# Fitting an antibody to an archaeal ParE toxin

How can a binder cover exposed hydrophobic groups while satisfying the charged side chains around them? Burying a leucine or phenylalanine is generally favorable, but taking water away from a charge is costly unless a polar partner replaces it. A largely helical site on ParE, the toxin of an archaeal parDE type II toxin-antitoxin system, poses this problem for an antibody Fv.

Target sequence: MFALQLSRTAQRALDKLPPNIARKIFTHLEELKRDPYRPRPLVDIAPVAGSENMYRLRVGKLRVEYEVDEKINIIKLLKIFSKKRKSDYR

Starting design: VH: QVQLVQSGAEVKKPGSSVKVSCRASGGSFNNYAISWVRQAPGQGLEWMGGIIPINGRTHYAQKFQGRVTITADASTSTAYMELSSLRSEDTAVYYCARALGEILSLRHFLPGALAYWGQGTLVTVSS VL: AIRMTQSPSSVSASVGDRVTITCRASQSVDILLAWYQQKPGKAPKLLIYSASYLQSGVPSRFSGSGSGTDFTLTISSLQPEDFATYYCQQSFYSEATFGPGTKVDIK

In silico complex, binder last:
Amino acid sequence: MFALQLSRTAQRALDKLPPNIARKIFTHLEELKRDPYRPRPLVDIAPVAGSENMYRLRVGKLRVEYEVDEKINIIKLLKIFSKKRKSDYR
Amino acid sequence: QVQLVQSGAEVKKPGSSVKVSCRASGGSFNNYAISWVRQAPGQGLEWMGGIIPINGRTHYAQKFQGRVTITADASTSTAYMELSSLRSEDTAVYYCARALGEILSLRHFLPGALAYWGQGTLVTVSS
Amino acid sequence: AIRMTQSPSSVSASVGDRVTITCRASQSVDILLAWYQQKPGKAPKLLIYSASYLQSGVPSRFSGSGSGTDFTLTISSLQPEDFATYYCQQSFYSEATFGPGTKVDIK
């Protein structure tokens, strides 16, 4: 099972979320830790184009970008942001 | 190896306070939330509150709000729980416990699953 | 604070029996539900976290399931060392709450 490591940017974004939204993110992240590569309920993910180890997790209107470091068994959460329009994250 | 070692048993009079210590070893103290859980004789487990050691932010169960104070000292890797205005109903074993997962938020306290437990501290309140 | 209930409050069972314990939350806790075993005079021991994930060192005869408000702990074949009290605990909200416990006794 992978451990989570948050960038300062991701942690600050998480801290600013309303409590109910933050708790939803925590639930999805808990499931992600078991297997950060396989799409499944609570793990709506896709690879980030042009990156070998970067992925994007969708939680409602929020997106969590993360990178997997298999050598140390860590999921690095890089940023958390909201979708404002479709053109904002193609 | 994560270990939590608590201070010894105490006998207290009604109306006084008790402060229980919990020293952590074998891990990164600041990276994990610490909770305090009590158990009266023959009764179930009762979550009292917890702390984010990095910034000292706490969350208390409503039942104990106003009577419990939880603190942490990163330099000694020690958490403390102080319960004031003691009553006979406060006679219990008091446990500290460390969360399984690392702290994710500095503002939203999450107790987590409690993976590592201290040995417990019996506090007896009697006249 | 949300309320947690457990059923049954106690059960008498024999070695080899399948034992099922249920836990219900008054509001959804999604999958953030843990199960603990406690023997007299000992600290609780984490068995299951996130509803269904087995903690390291816990025998595979223990399993958990459920999401939302209804959760189940199952012991597939009861062993002598499994006679204990079992607690569920939600960690979805900032104020954690435990269930009242289920005592599993030898028949």

Every structure and outcome here is computed, so the verdicts reflect predictions rather than measured affinities. Numbering is sequential along each chain, not by an antibody scheme.

Initially, heavy-chain CDR-H3 covers target Leu4, Leu14 and Phe26 and hydrogen-bonds to target Asp15. The light chain meets the target helix carrying Arg23, Thr27, Glu30, Glu31 and Arg34. Each mutant is made from the running best and compared with it; its substitutions carry forward only if it takes over that place.

## Mutant 1

Is binding lost with heavy-chain Arg107→Ile and light-chain Leu32→Met?

Prediction: No, modelled binding improves, and this becomes the running best. Ile107 rests against target Asp15 as arginine did, and Met32 inherits leucine's contact with target Glu30. Light-chain Tyr53 loses its hydrogen bond to target Glu31. These contacts do not explain the gain, but they suggest that position 107 needs no positive charge.

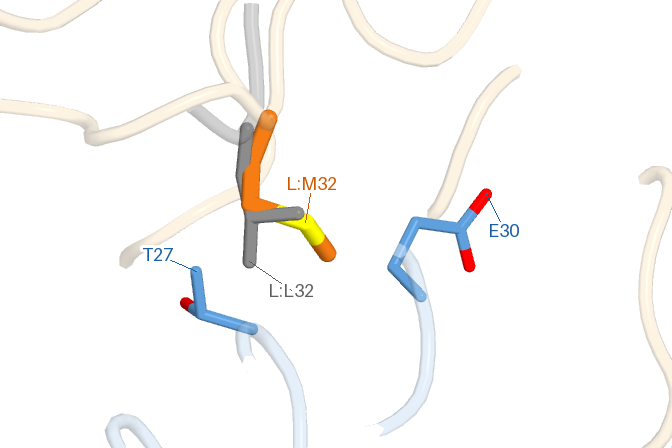
Light-chain Leu32→Met is shown with the old side chain gray, the new one orange, and target Thr27 and Glu30 blue. The close-ups each come from a single predicted structure, whose polar contacts are dashed; some don't hold up in repeat predictions, and the text doesn't count them.

## Mutant 2

What happens to binding with heavy-chain Leu104→Ile, Ser105→Glu and Ile107→Arg?

Prediction: It likely drops sharply, and no reliable pose emerges. In the running best, Leu104 contacts target Leu4 and Phe26, while Ser105 hydrogen-bonds to target Asp15. Glutamate could repel that aspartate, although the other substitutions may contribute.

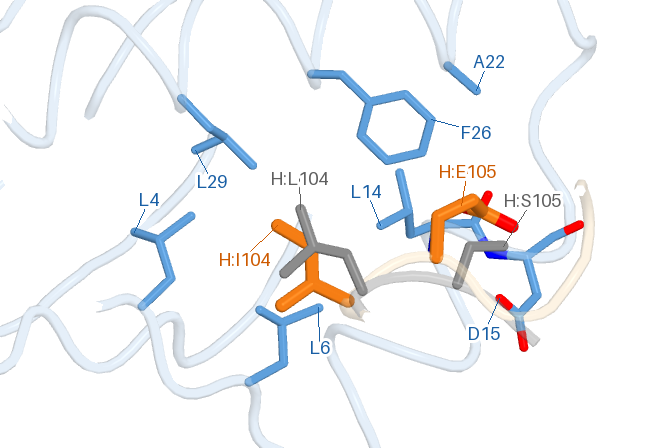
Heavy-chain Leu104→Ile and Ser105→Glu are overlaid on the earlier pose near target Leu4, Asp15 and Phe26.

## Mutant 3

What do heavy-chain Ser105→Pro and Leu106→Arg, with light-chain Phe92→Tyr, do to binding?

Prediction: They greatly weaken predicted binding, leaving the pose uncertain. Ser105 and the Leu106 backbone both hydrogen-bond to target Asp15 in the running best. Proline removes a hydroxyl and constrains the backbone, which could disrupt both bonds.

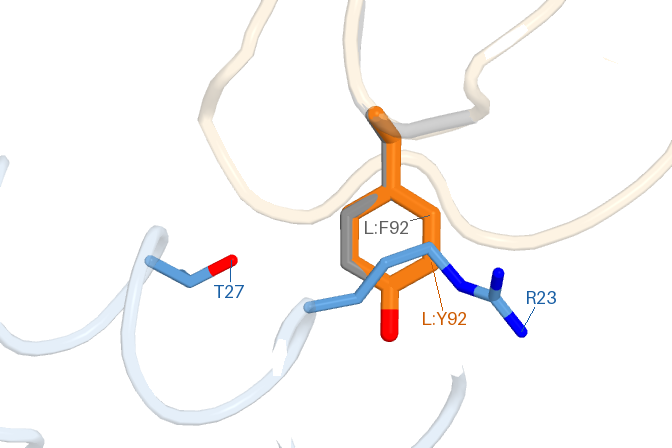
Light-chain Phe92→Tyr is overlaid on the earlier pose near target Arg23 and Thr27.

## Mutant 4

Is binding lost with heavy-chain Glu102→Lys and light-chain Ala51→Val and Phe92→Tyr?

Prediction: No, it is expected to increase, giving a new running best. Lys102 only grazes target Leu4, like the glutamate before it, and Val51 now brushes target Arg34. Tyr92 preserves the aromatic contact with target Arg23. No contact clearly accounts for the gain, but tyrosine's acceptance here points to the heavy-chain substitutions as mutant 3's problem.

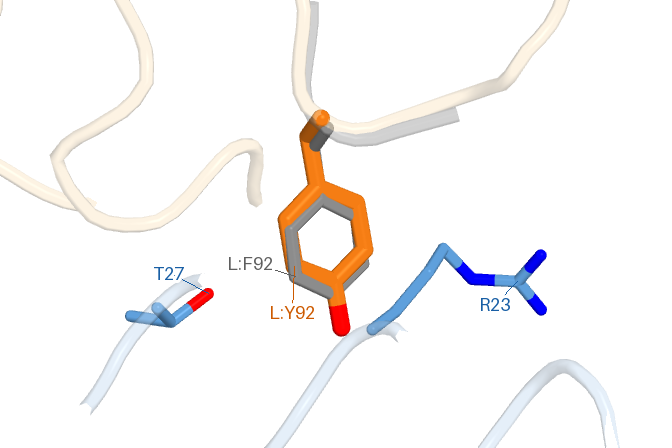
Light-chain Phe92→Tyr appears beside target Arg23 and Thr27.

## Mutant 5

What happens to binding with heavy-chain Ile52→Leu and Gly101→Ser, plus light-chain Tyr53→Ser?

Prediction: It likely goes up, and this becomes the running best. Heavy-chain position 52 still makes no steady contact, but Ser101 gains a hydrogen bond to target Lys33. Light-chain position 53 trades packing against target Met1 and Arg34 for a hydrogen bond to Arg34, which light-chain Ser52 now also engages. Small hydroxyl side chains plausibly suit these basic residues by accepting their hydrogen bonds, though neither new serine is tested alone.

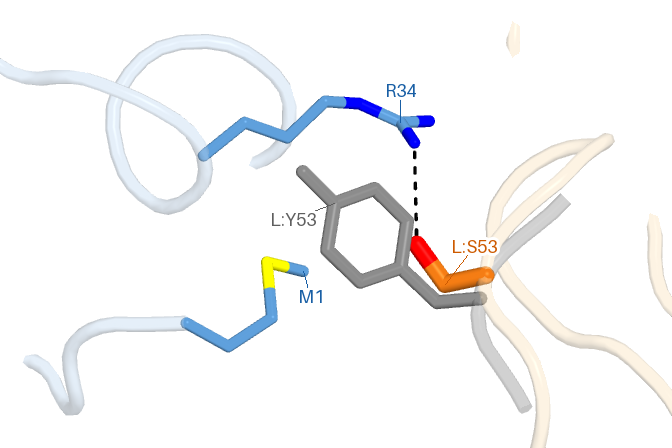
Light-chain Tyr53→Ser appears beside target Met1 and Arg34.

## Mutant 6

What do light-chain Tyr49→Phe, Ser52→Pro and Tyr92→Arg do to binding?

Prediction: They severely weaken modelled binding, with no dependable pose. Proline lacks Ser52's hydroxyl for bonding to target Arg34, and Arg92 would bring a positive charge toward target Arg23. Either could be costly.

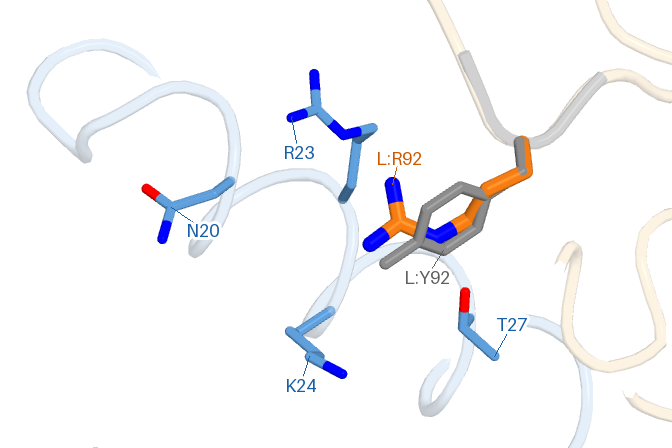
Light-chain Tyr92→Arg is overlaid on the earlier pose near target Arg23 and Lys24.

## Mutant 7

Is binding lost with heavy-chain Leu106→His and light-chain Tyr49→Leu?

Prediction: No, computed binding is roughly preserved, and the running best stays. His106 keeps leucine's contacts and adds a hydrogen bond to target Gln11, while heavy-chain Leu104 loses its backbone bond to that residue, perhaps cancelling the benefit. Leu49 gives up target Met1 and only skims target Glu30 and Arg34.

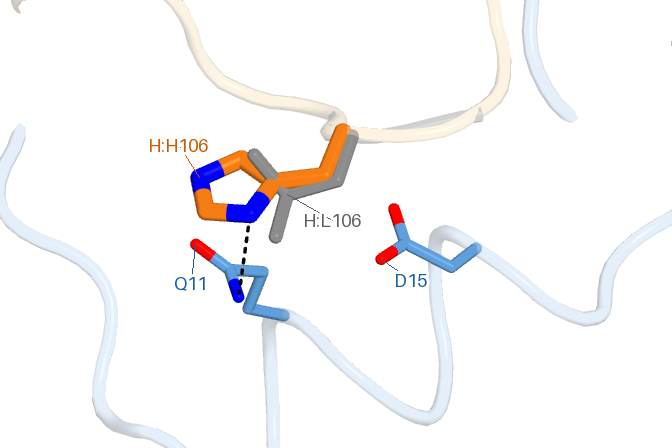
Heavy-chain Leu106→His appears beside target Gln11 and Asp15.

## Mutant 8

What happens to binding with heavy-chain Ser101→Pro and light-chain Tyr93→Arg?

Prediction: It likely falls steeply, and the antibody cannot be placed reliably. Proline would sacrifice serine's hydrogen bond to target Lys33, while Arg93 replaces a ring lying against target Arg23 with a potentially repulsive charge.

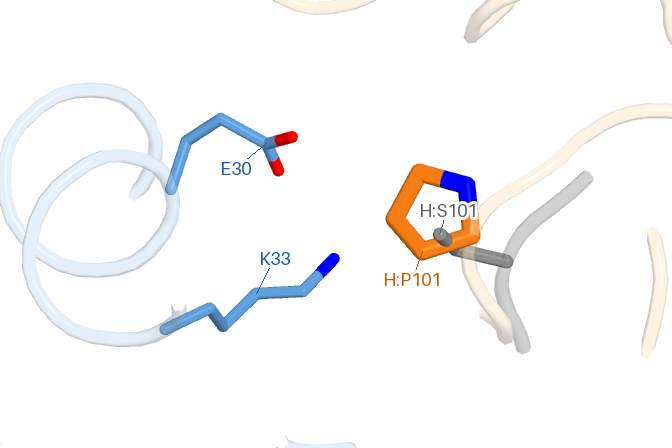
Heavy-chain Ser101→Pro is overlaid on the earlier pose near target Glu30 and Lys33.

## Mutant 9

What do light-chain Tyr49→Phe and Tyr92→Pro do to binding?

Prediction: They greatly weaken expected binding. Phe49 still meets target Met1, but Pro92 scarcely reaches target Arg23, making proline the likelier cause. Light-chain Tyr93 gains contact with target Pro19 and heavy-chain Ser105 loses target Phe26, suggesting a wider shift.

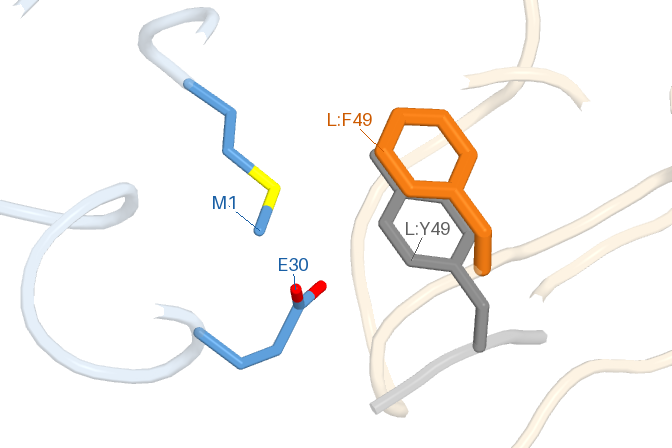
Light-chain Tyr49→Phe appears beside target Met1 and Glu30.

## Mutant 10

Is binding lost with heavy-chain Leu114→Phe and light-chain Ser53→Tyr and Tyr92→Phe?

Prediction: Yes, predicted binding declines. Position 114 remains off the interface, and Phe92 still meets target Arg23. Tyr53 leans against target Arg34 without serine's hydrogen bond, and light-chain Ser52 loses its bond too. This supports the inference that Arg34 prefers the paired serines.

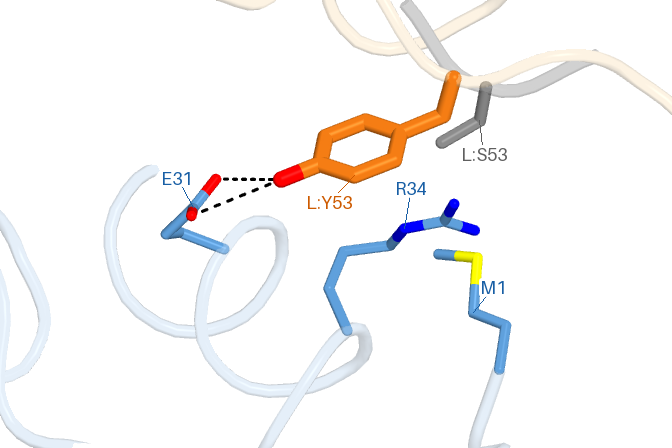
Light-chain Ser53→Tyr appears beside target Met1, Glu31 and Arg34.

## Mutant 11

What happens to binding with heavy-chain Leu104→Tyr and light-chain Tyr92→His and Tyr93→Leu?

Prediction: It likely plunges, leaving no trustworthy pose. Tyrosine may be too bulky for leucine's place against target Leu4 and Phe26, but both tyrosines contacting target Arg23 are replaced at the same time.

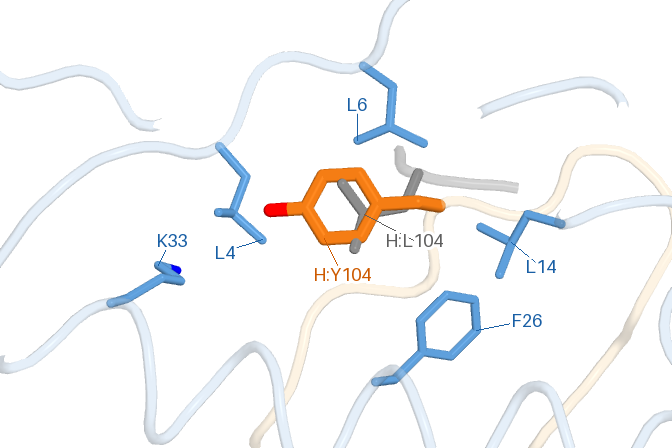
Heavy-chain Leu104→Tyr appears among target Leu4, Leu6, Leu14 and Phe26.

## Mutant 12

What do heavy-chain Ser105→Tyr and light-chain Tyr92→Glu do to binding?

Prediction: They sharply weaken computed binding, and the pose is unresolved. Tyrosine may crowd serine's space beside target Leu14, Asp15 and Phe26. Glu92 could in principle pair with target Arg23, but that does not rescue this combination.

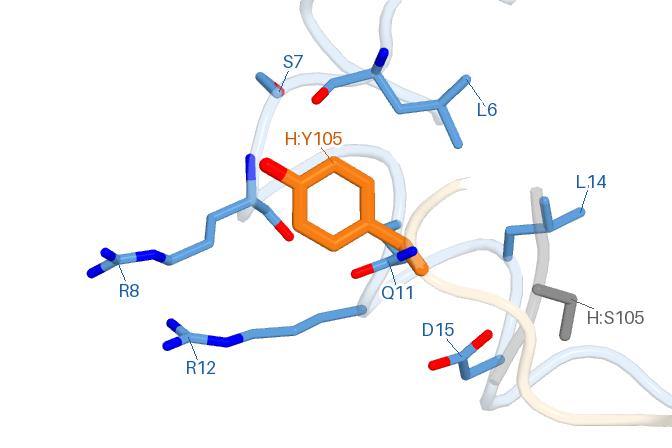
Heavy-chain Ser105→Tyr is overlaid on the earlier pose near target Gln11, Leu14 and Asp15.

## Mutant 13

Is binding lost with heavy-chain Leu104→Phe and Ser105→Pro, plus light-chain Tyr92→His?

Prediction: Yes, modelled binding declines steeply, without a credible pose. Phe104 stays hydrophobic but adds bulk near target Phe26, Pro105 cannot donate a hydrogen bond to target Asp15, and His92 offers target Arg23 a smaller ring. Their effects cannot be separated.

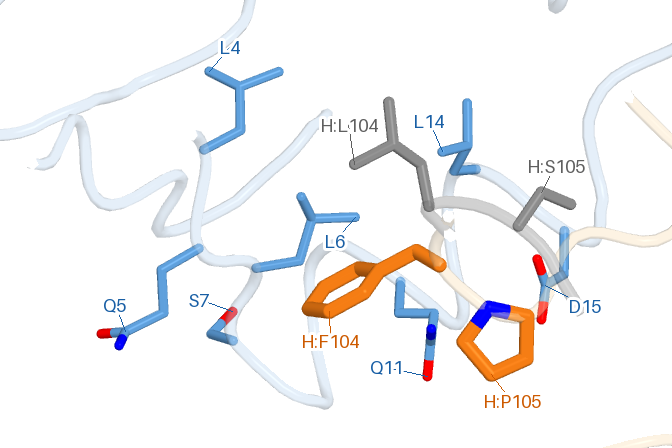
Heavy-chain Leu104→Phe and Ser105→Pro are overlaid on the earlier pose near target Leu4, Leu14 and Asp15.

## Mutant 14

What happens to binding with light-chain Ser52→Asn and Tyr92→Trp?

Prediction: It likely goes down. Asn52 retains the hydrogen bond to target Arg34, and Trp92 keeps target Arg23 while reaching target Thr27, which light-chain Ile31 now touches too. The added contacts leave the decline unexplained.

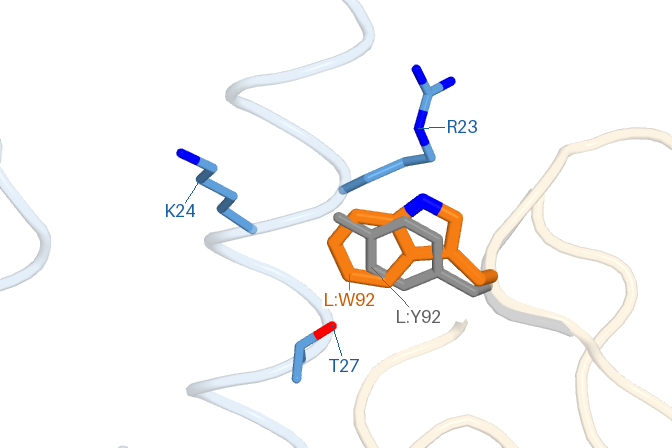
Light-chain Tyr92→Trp appears beside target Arg23, Lys24 and Thr27.

## Mutant 15

What do heavy-chain Leu110→Gly and light-chain Tyr49→Thr do to binding?

Prediction: They drastically weaken predicted binding, with no settled pose. Glycine removes a side chain covering target Phe26 and may loosen the loop. It seems the likelier cause, since mutant 7 tolerates losing Tyr49's contact with target Met1, though threonine may behave differently.

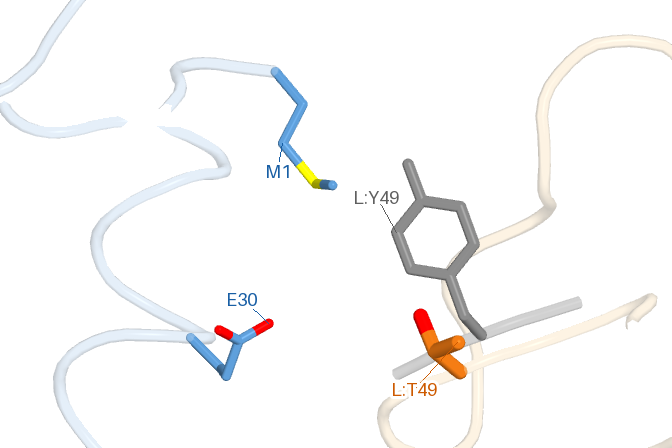
Light-chain Tyr49→Thr appears beside target Met1 and Glu30.

## Mutant 16

Is binding lost with heavy-chain Leu106→Tyr and light-chain Ile31→Val?

Prediction: Yes, a large decline is expected. Tyr106 preserves the contacts with target Gln11 and Asp15. The shorter Val31 keeps target Glu30 but loses Glu31, and heavy-chain Ser101 no longer bonds to target Lys33. These losses may contribute, but hardly explain so large a drop.

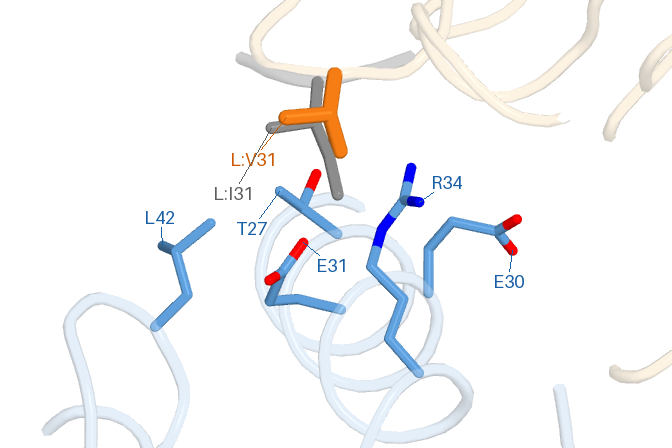
Light-chain Ile31→Val appears beside target Thr27, Glu30 and Glu31.

## Mutant 17

What happens to binding with heavy-chain Leu106→Val and Leu110→Ser, plus light-chain Ser52→Tyr?

Prediction: It likely decreases. Val106 only brushes target Gln11 and loses the backbone bond to target Asp15. Ser110 still touches target Phe26 but offers less hydrophobic surface. Tyr52 keeps the bond to target Arg34 and adds packing there, so the cost probably lies in the heavy chain.

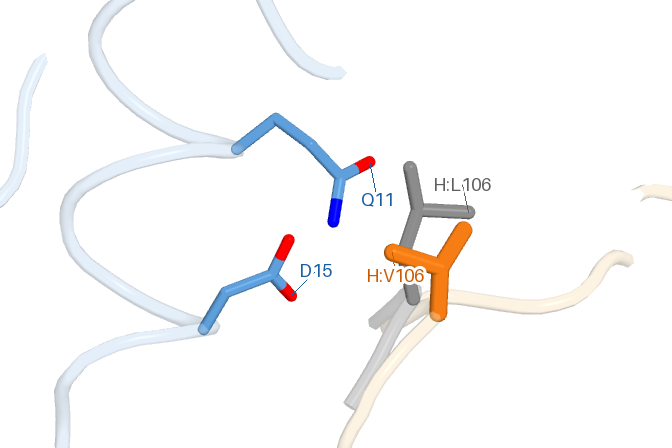
Heavy-chain Leu106→Val appears beside target Gln11 and Asp15.

## Mutant 18

What do heavy-chain Ser105→Gly and light-chain Asp30→Glu and Ile31→Phe do to binding?

Prediction: They greatly weaken modelled binding, and no firm pose results. Glycine removes the hydroxyl beside target Asp15, while the larger light-chain residues may crowd the target helix at Thr27, Glu30 and Glu31.

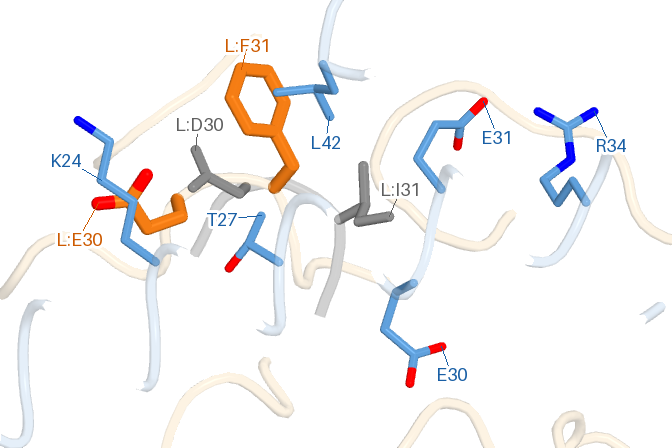
Light-chain Asp30→Glu and Ile31→Phe appear near target Thr27, Glu30 and Glu31.

## What this target asks of a binder

The overall best is mutant 5, predicted to bind far better than the start. It carries heavy-chain Ile52→Leu, Gly101→Ser, Glu102→Lys and Arg107→Ile, and light-chain Leu32→Met, Ala51→Val, Tyr53→Ser and Phe92→Tyr.

Final design: VH: QVQLVQSGAEVKKPGSSVKVSCRASGGSFNNYAISWVRQAPGQGLEWMGGILPINGRTHYAQKFQGRVTITADASTSTAYMELSSLRSEDTAVYYCARALSKILSLIHFLPGALAYWGQGTLVTVSS VL: AIRMTQSPSSVSASVGDRVTITCRASQSVDIMLAWYQQKPGKAPKLLIYSVSSLQSGVPSRFSGSGSGTDFTLTISSLQPEDFATYYCQQSYYSEATFGPGTKVDIK

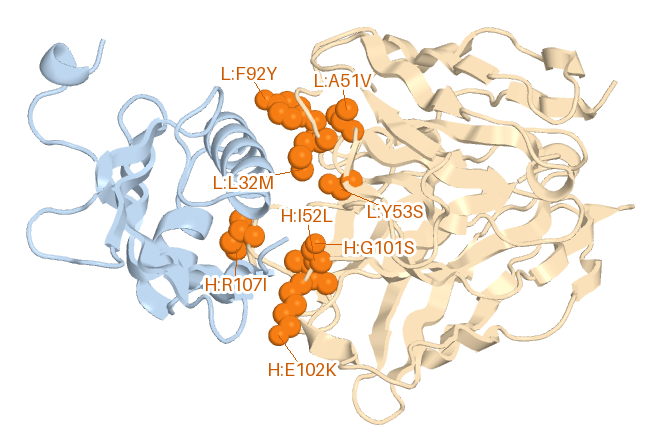
The final complex shows the target in pale blue, the binder in pale orange and side chains changed from the start as orange spheres.

Because substitutions always come in groups, preferences at single positions are inferences. In the heavy chain, the predictions favor leucines at 104 and 110 against target Phe26, a small hydroxyl at 105 for target Asp15, and serine at 101 for target Lys33. Position 106 accepts leucine or histidine, both preserving the backbone bond to target Asp15. Heavy-chain His108 contacts target Pro19, Ala22 and Phe26 but is never varied.

In the light chain, they favor serines at 52 and 53 around target Arg34, tyrosines at 92 and 93 against target Arg23, and Ile31 and the unvaried Ser50 beside target Glu30.

They disfavor combinations that put proline at contacting loop positions, bring like charges toward target Asp15 or Arg23, add aromatic bulk at heavy-chain 104 or 105, or shrink heavy-chain Leu110.